# Nanobody mutations against a Mycoplasmopsis acyl carrier protein

The target, acyl carrier protein from Mycoplasmopsis: MDRNKIKDIVVARLEKISKKKITPESSLEELKIDSLSLAELIYETELEFKIRIEDEALLKIKTVNNVIDTILNAKKN

The starting nanobody, numbered sequentially along its chain: QVQLQESGGGLVQAGGSLRLSCAASGGTSVLFAMAWFRQAPGKAREFAAGIRVRSGRTDYEDSVKGRFTISRDNAKNTMYLQMNSLKPEDTAVYYCAAGHDFAALVPISVETMNYWGKGTQVTVSS

A model of the two together, with the target as the first chain:
């Protein structure tokens, strides 16, 4: 997978959810994204990229860059 | 919307066993944790046992450890609580709960659960 392509997809999805301009450095907490919307994003991401994101990786997610890196490093289905 | 339905409660003598079931329906793909809580008369709702949906890791409240076993059937979206060596102090309404918040992964608590069943009564007689 191409990191820049993943970045564009993740940023677009998060901007749609938060209705705010986002950079890869943006903090998910500061964007005030609700937990259900984030859980739905994780599920949709797993389906689209055919990956499985483990609990330990989810706990480390703080920024948009963390989401992108999680997708890149996730176990393939 | 995730919905939870408990079953399997009832009256049992001390030393007996019961198996509780919790069927989950709706958008269950968002769930990270499921758990059983219990509430005895006049007491707060307390954690009894929990399971992380993705890893299968389990946790137990100290007083039930070794007597209760939580498990989950992923294909059926159903969680179970096998309760052995029951004591009168296990008498409570048992609630199934589930969470979609990453906070539910560390620790499972009343505050991190987003969905609740209606509860099933367990009564353990002397």
């Amino acid at each position: 997978m191409d990191r820049n392509k993943i970045k564009d997809i993740v940023v677009a999805r998060l901007e749609k959810i938060s209705k705010k301009k986002i950079t890869p450095e943006s903090s998910l907490e500061e964007l005030k994204i609700d937990s259900l919307s984030l859980a739905e994003l994780i599920y949709e991401t797993e389906l689209e990229f055919k990956i499985r994101i483990e609990d330990e990786a989810l706990l480390k997610i703080k920024t948009v860059n963390n989401v992108i890196d999680t997708i890149l490093n996730a176990k393939k289905n | 919307q995730v919905q939870l339905q408990e079953s399997g409660g009832g009256l049992v003598q001390a030393g007996g066993s019961l198996r509780l079931s919790c069927a989950a329906s709706g958008g269950t793909s968002v769930l990270f944790a499921m758990a059983w809580f219990r509430q005895a008369p006049g007491k707060a709702r307390e954690f009894a046992a929990g399971i992380r949906v993705r890893s299968g890791r389990t946790d137990y409240e100290d007083s039930v450890k070794g007597r209760f076993t939580i498990s989950r059937d992923n294909a059926k979206n159903t969680m179970y609580l096998q309760m052995n060596s029951l004591k009168p102090e296990d008498t409570a309404v048992y609630y199934c709960a589930a969470g979609h918040d990453f906070a539910a992964l560390v620790p499972i608590s009343v505050e991190t659960m987003n969905y609740w069943g209606k509860g099933t009564q367990v009564t353990v007689s002397s």

All structures and binding effects here are model predictions, so experiments might show something different.

## CDR2 and CDR3

Round 1. If R57K/V106L were adopted, would it be worth keeping for binding?

Result: Yes, predicted binding improves, and this becomes the running best. In CDR3, the larger Leu106 rests against target Leu59, as valine did. Nearby, binder Phe102 now reaches target Ile61 and binder Leu105 reaches target Leu58. Position 57 in CDR2 makes no lasting contact as arginine or lysine. Fuller hydrophobic packing may explain the gain, though neither mutation is tested alone.

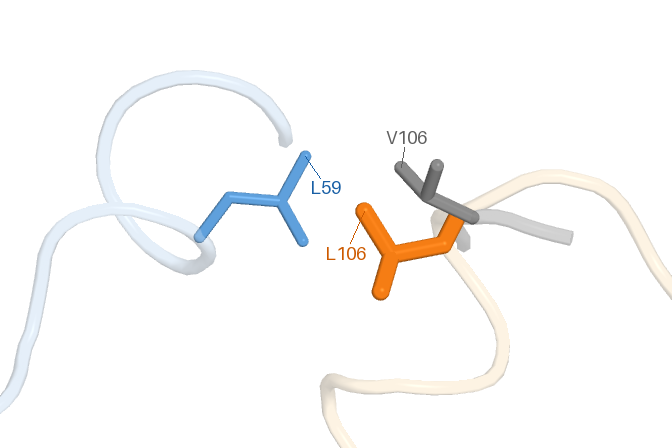
V106L beside target Leu59, with the old side chain gray, the new one orange and target residues blue. Each close-up shows one of several predicted models, with close polar atoms joined by dashes; the text follows the consensus of the predictions, so the two can differ.

Round 2. Would F102Y hurt the binder's grip on the target?

Result: No, predicted binding holds steady, and the running best stays. Tyr102 keeps the ring's contacts with target Leu38, Ile42 and Leu58 but loses Ile61. Binder Leu105 slips off target Leu58, while binder Arg52 gains a salt bridge to target Glu56. These shifts may offset each other.

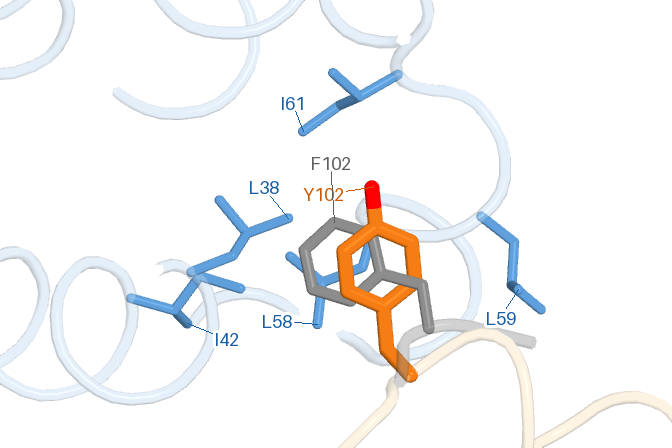
F102Y with target Leu38, Ile42, Leu58, Leu59 and Ile61.

Round 3. Can D101L/L106R be regarded as beneficial for engaging the target?

Result: No, it is predicted to be highly detrimental and is dropped. Binder Asp101 lay against target Ser35 and binder Leu106 against target Leu59, but the variant cannot be placed reliably. Putting a greasy group by a serine or a charge by a leucine could each be costly.

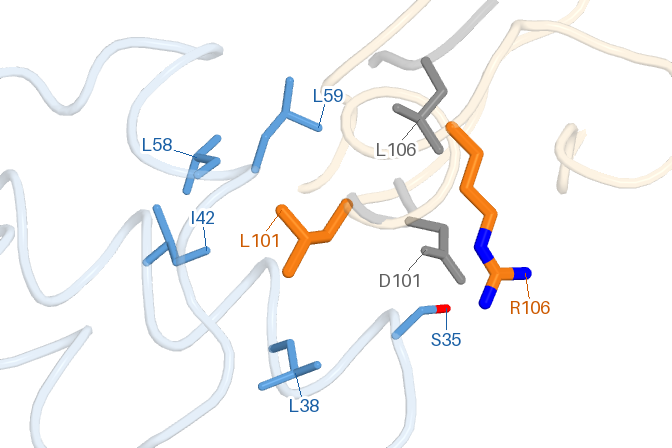
D101L/L106R with target Ser35, Leu38, Ile42, Leu58 and Leu59.

## CDR1, Arg54 and positions 101–102

Round 4. Does S29A/R54G weaken or strengthen the grip?

Result: It greatly weakens the predicted grip and is discarded. No trustworthy binding arrangement emerges. In the running best, binder Ser29 in CDR1 touches target Tyr43. Binder Arg54 in CDR2 forms salt bridges with target Glu46 and Asp55, plus hydrogen bonds with target Arg52 and the Ile53 backbone. Glycine has no side chain to pair with those acids, making it the likelier cause, although the two mutations are not separated.

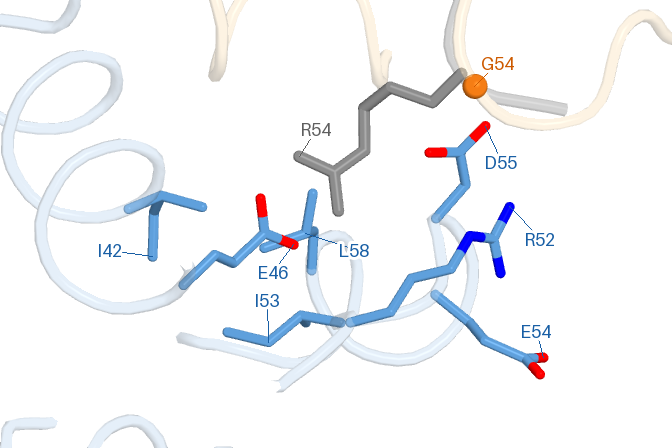
R54G, laid onto the earlier design's pose, with target Glu46, Arg52, Ile53 and Asp55.

Round 5. How would you characterise the binding outcome of F102I?

Result: Predicted binding improves, and Ile102 joins Lys57 and Leu106 in the running best. Isoleucine meets target Leu38, Ile42 and Leu58, as phenylalanine did, while giving up Ile61. With no new contact to explain the gain, one inference is that a compact, branched side chain fits between these helical residues more comfortably than a flat ring.

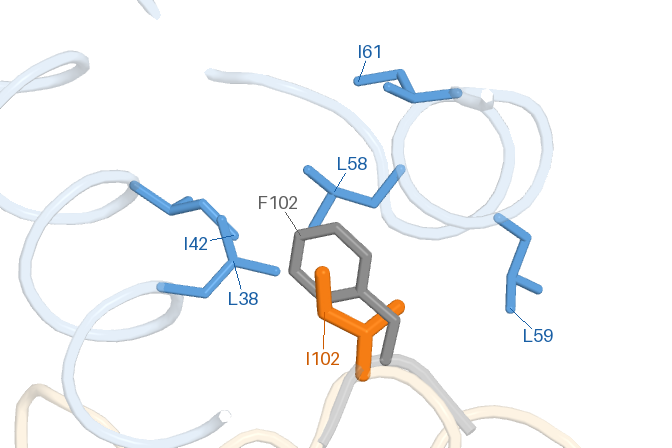
F102I with target Leu38, Ile42, Leu58, Leu59 and Ile61.

Round 6. Would V30T/D101E be worth keeping for binding?

Result: No, predicted binding declines sharply, and the complex has no dependable geometry. Binder Val30 sat against target Leu36, Ala39 and Glu40, and binder Asp101 against target Ser35. Threonine brings a hydroxyl to a largely nonpolar contact, while glutamate keeps the charge but lengthens the side chain. Either could disturb a close fit.

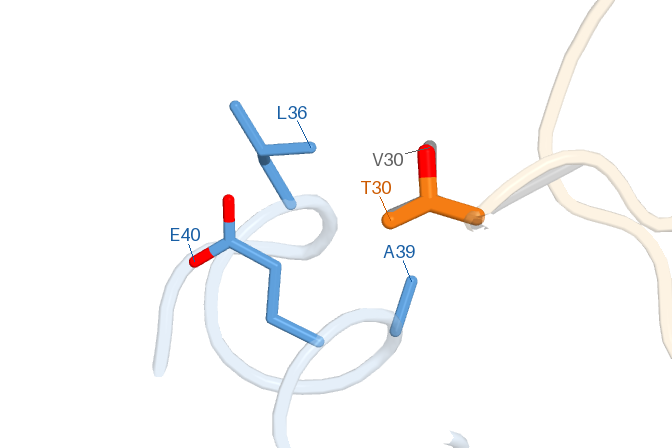
V30T, laid onto the earlier design's pose, with target Leu36, Ala39 and Glu40.

Round 7. Would D101N/I102F hurt the binder's grip?

Result: Yes, it is expected to weaken binding greatly and is not kept. The contacts do not show why: Asn101 still touches target Ser35, and Phe102 still meets target Leu38, Ile42 and Leu58. Restoring phenylalanine undoes the gain of round 5, but this loss is larger, suggesting that removing the charge of binder Asp101 also matters.

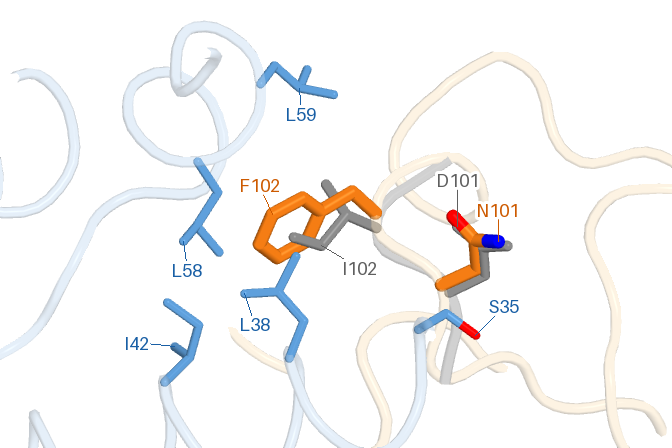
D101N/I102F with target Ser35, Leu38, Ile42, Leu58 and Leu59.

Round 8. Can V30I/I102P be regarded as beneficial?

Result: No, it is strongly detrimental in the model and is set aside. Ile30 holds target Ala39 and Glu40 but loses valine's contact with Leu36. Pro102 retains target Leu38 but lets go of Ile42 and Leu58. Hydrophobic packing thins at both sites, so this round cannot divide the blame.

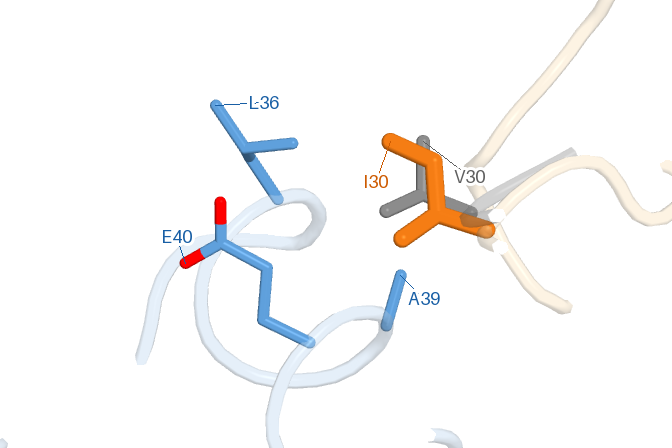
V30I with target Leu36, Ala39 and Glu40.

## Around target residues 55–59

Round 9. Does S55D/Y115F strengthen or weaken the grip?

Result: Neither, the predicted grip is essentially unchanged, and the running best stands. Binder Ser55 in CDR2 only grazed target Asp55, and its aspartate replacement sits near the like charges of target Asp55 and Glu56. Binder Arg52 and Lys57 gain salt bridges to that Glu56, perhaps balancing the repulsion. In CDR3, Phe115 loses tyrosine's faint contact with target Leu36.

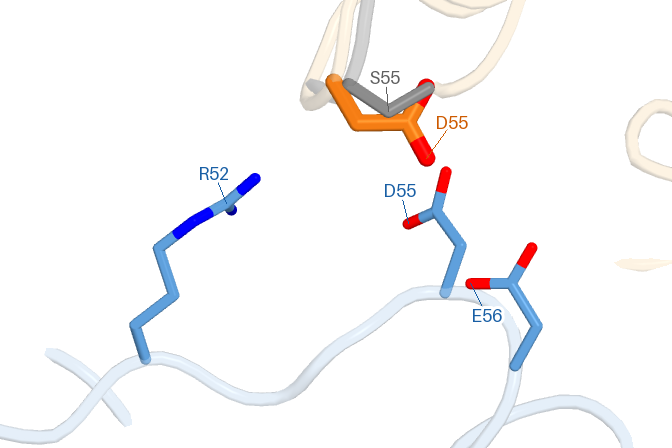
S55D with target Arg52, Asp55 and Glu56.

Round 10. What is the binding outcome of L105F?

Result: Predicted binding is severely impaired, and leucine stays. Binder Leu105 nestles against target Asp55, Leu58 and Leu59, whereas the phenylalanine variant finds no reliable placement. Both side chains are hydrophobic, so the trouble probably lies in the ring's bulk and rigid shape.

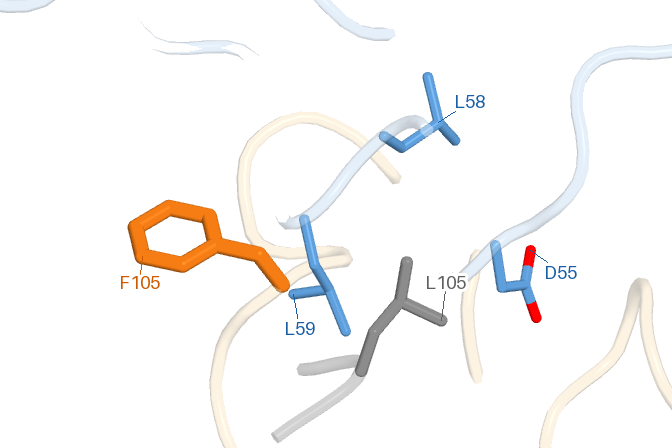
L105F, laid onto the earlier design's pose, with target Asp55, Leu58 and Leu59.

Round 11. If I102V/L106Y were adopted, would binding benefit?

Result: Not especially; predicted binding barely changes, and neither mutation is carried forward. The shorter Val102 leaves target Leu38 and Ile42, keeps Leu58 and picks up Leu59. Tyr106 lies on target Leu59 as leucine did, and binder Lys57 gains a salt bridge to target Glu56. Position 106 seems to have room for a ring, at least alongside Val102.

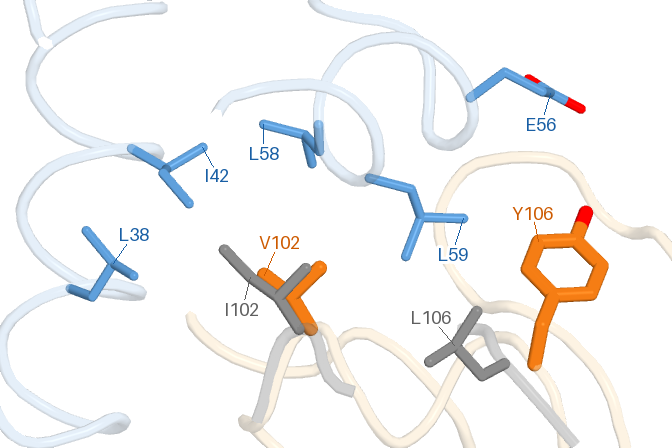
I102V/L106Y with target Leu38, Ile42, Glu56, Leu58 and Leu59.

Round 12. Would R54P hurt the binder's grip?

Result: Yes, predicted binding falls steeply, and the mutation is rejected. The variant has no well-defined bound position. Proline cannot reproduce binder Arg54's salt bridges to target Glu46 and Asp55 or its hydrogen bond to the target Ile53 backbone, and it may also distort CDR2. Together with round 4, this points to the long, positive side chain as an anchor.

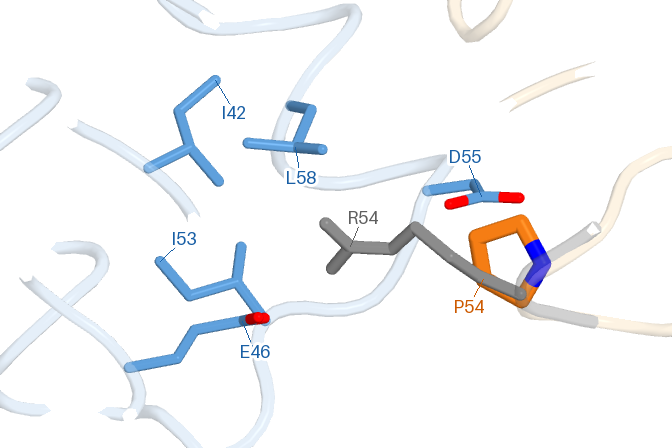
R54P, laid onto the earlier design's pose, with target Glu46, Ile53 and Asp55.

Round 13. Is R52K/L105F beneficial for engaging the target?

Result: No, it is predicted to be very detrimental, leaving the running best in place. Binder Lys52 just brushes target Asp55, as arginine did. Phe105 touches target Asp55 and Leu59 but misses Leu58, which leucine reached. L105F alone caused a large loss in round 10, and the lysine does not rescue it.

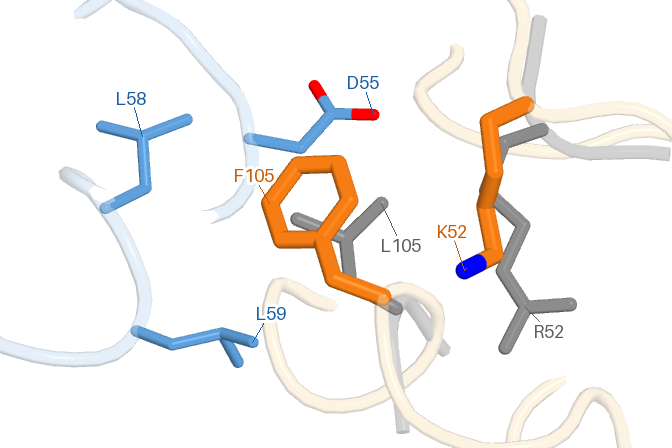
R52K/L105F with target Asp55, Leu58 and Leu59.

## Phe32 and the CDR3 loop

Round 14. Does F32V/Y115F weaken or strengthen the grip?

Result: It weakens the predicted grip considerably and is not retained. Binder Phe32 in CDR1 spans target Ala39 and Leu58, while the shorter valine holds neither. Phe115 again loses the light touch on target Leu36. Since Y115F was tolerated alongside S55D in round 9, losing the ring at 32 is the more probable cause.

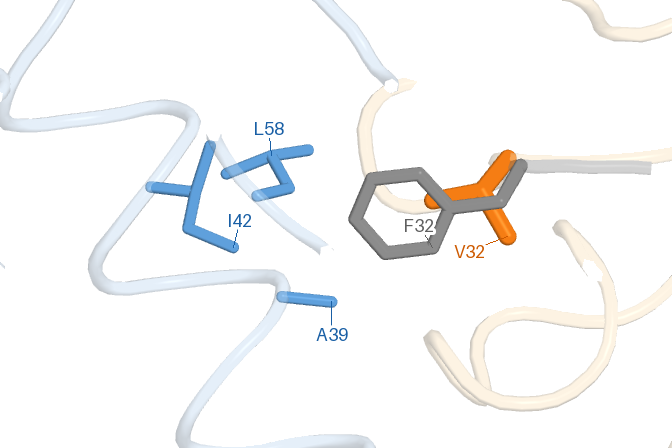
F32V with target Ala39, Ile42 and Leu58.

Round 15. How would you characterise the binding outcome of I102P?

Result: Binding is heavily impaired in the prediction, so isoleucine remains. Its packing against target Leu38, Ile42 and Leu58 gives way to glancing contacts with Ser35, Leu38 and Leu59. Proline probably reaches too little of this patch and constrains the loop. This mutation alone could account for the loss in round 8, leaving the effect of V30I unknown.

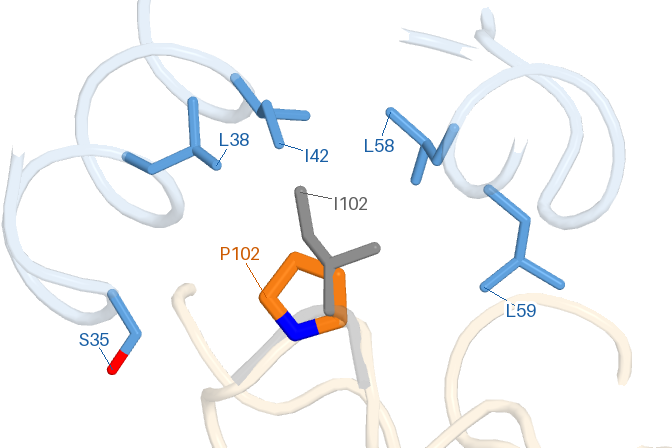
I102P with target Ser35, Leu38, Ile42, Leu58 and Leu59.

Round 16. If G99S/P107R were adopted, would it be worth keeping?

Result: Yes, predicted binding improves, and both mutations enter the running best. Neither CDR3 position makes a stable target contact before or after, so contacts do not explain the gain. Replacing a flexible glycine and a rigid proline may change how the loop presents its other residues, but neither mutation can be credited individually.

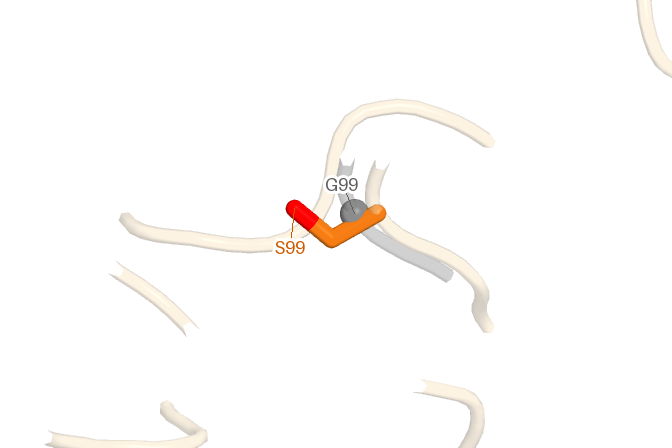
G99S, with no target residue close enough to be drawn.

Round 17. Would Y115R hurt the binder's grip?

Result: No, binding is expected to hold steady, and the running best is unchanged. Arg115 loses tyrosine's marginal contact with target Leu36. Binder His100 gains a hydrogen bond to that leucine's backbone, while binder Val30 stops packing against it. Position 115 appears to contribute little directly.

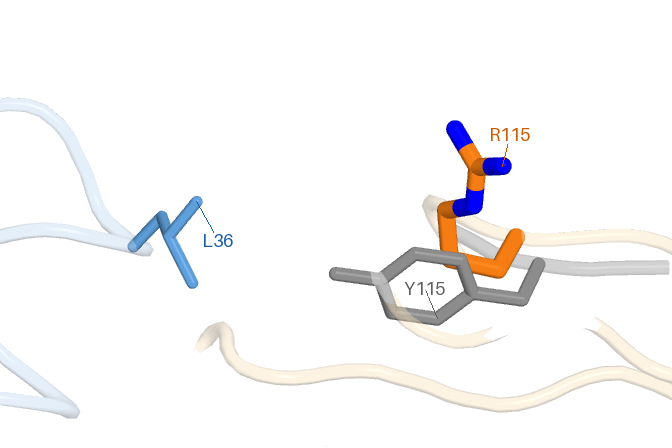
Y115R with target Leu36.

## The complete interface

The overall best design, from round 16, carries R57K/G99S/F102I/V106L/P107R and is predicted to bind far better than the start, with a confidently modelled interface.

Its sequence: QVQLQESGGGLVQAGGSLRLSCAASGGTSVLFAMAWFRQAPGKAREFAAGIRVRSGKTDYEDSVKGRFTISRDNAKNTMYLQMNSLKPEDTAVYYCAASHDIAALLRISVETMNYWGKGTQVTVSS

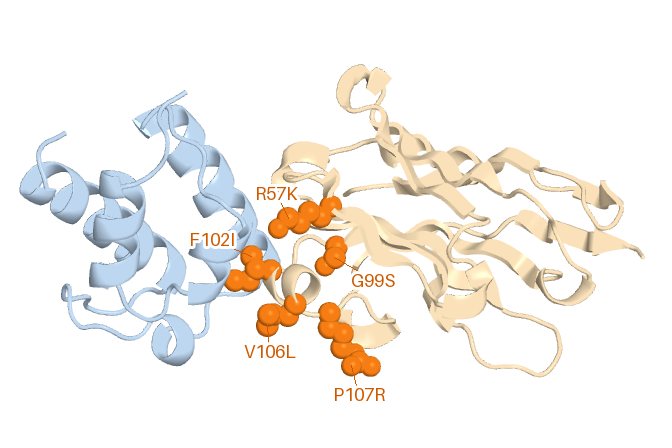
The whole final complex, with the target pale blue, the binder pale orange and side chains that differ from the start as orange spheres.

The predictions favor well-fitted hydrophobic side chains against the target's helices: binder Val30 on Leu36, Ala39 and Glu40, Phe32 on Ala39 and Leu58, and Leu105 and Leu106 on Leu59. Isoleucine is preferred over phenylalanine at binder position 102, although its packing on target Leu38, Ile42 and Leu58 is no longer evident in the final model. Ser99 and Arg107 are favored as a pair, apparently indirectly.

Among polar contacts, the predictions favor binder Arg54, paired with target Glu46 and the Ile53 backbone despite the nearby positive charge of target Arg52. They also favor Asp101 beside target Ser35, though it is never mutated alone. Binder His100, which hydrogen-bonds to that serine, is untested, and Ser29 on target Tyr43 is changed only alongside Arg54.

The models argue against proline at binder positions 54 or 102 and phenylalanine at 105. Less directly, they discourage shrinking Phe32 or replacing Asp101. Extra salt bridges to target Glu56 bring no net predicted gain in the variants that form them.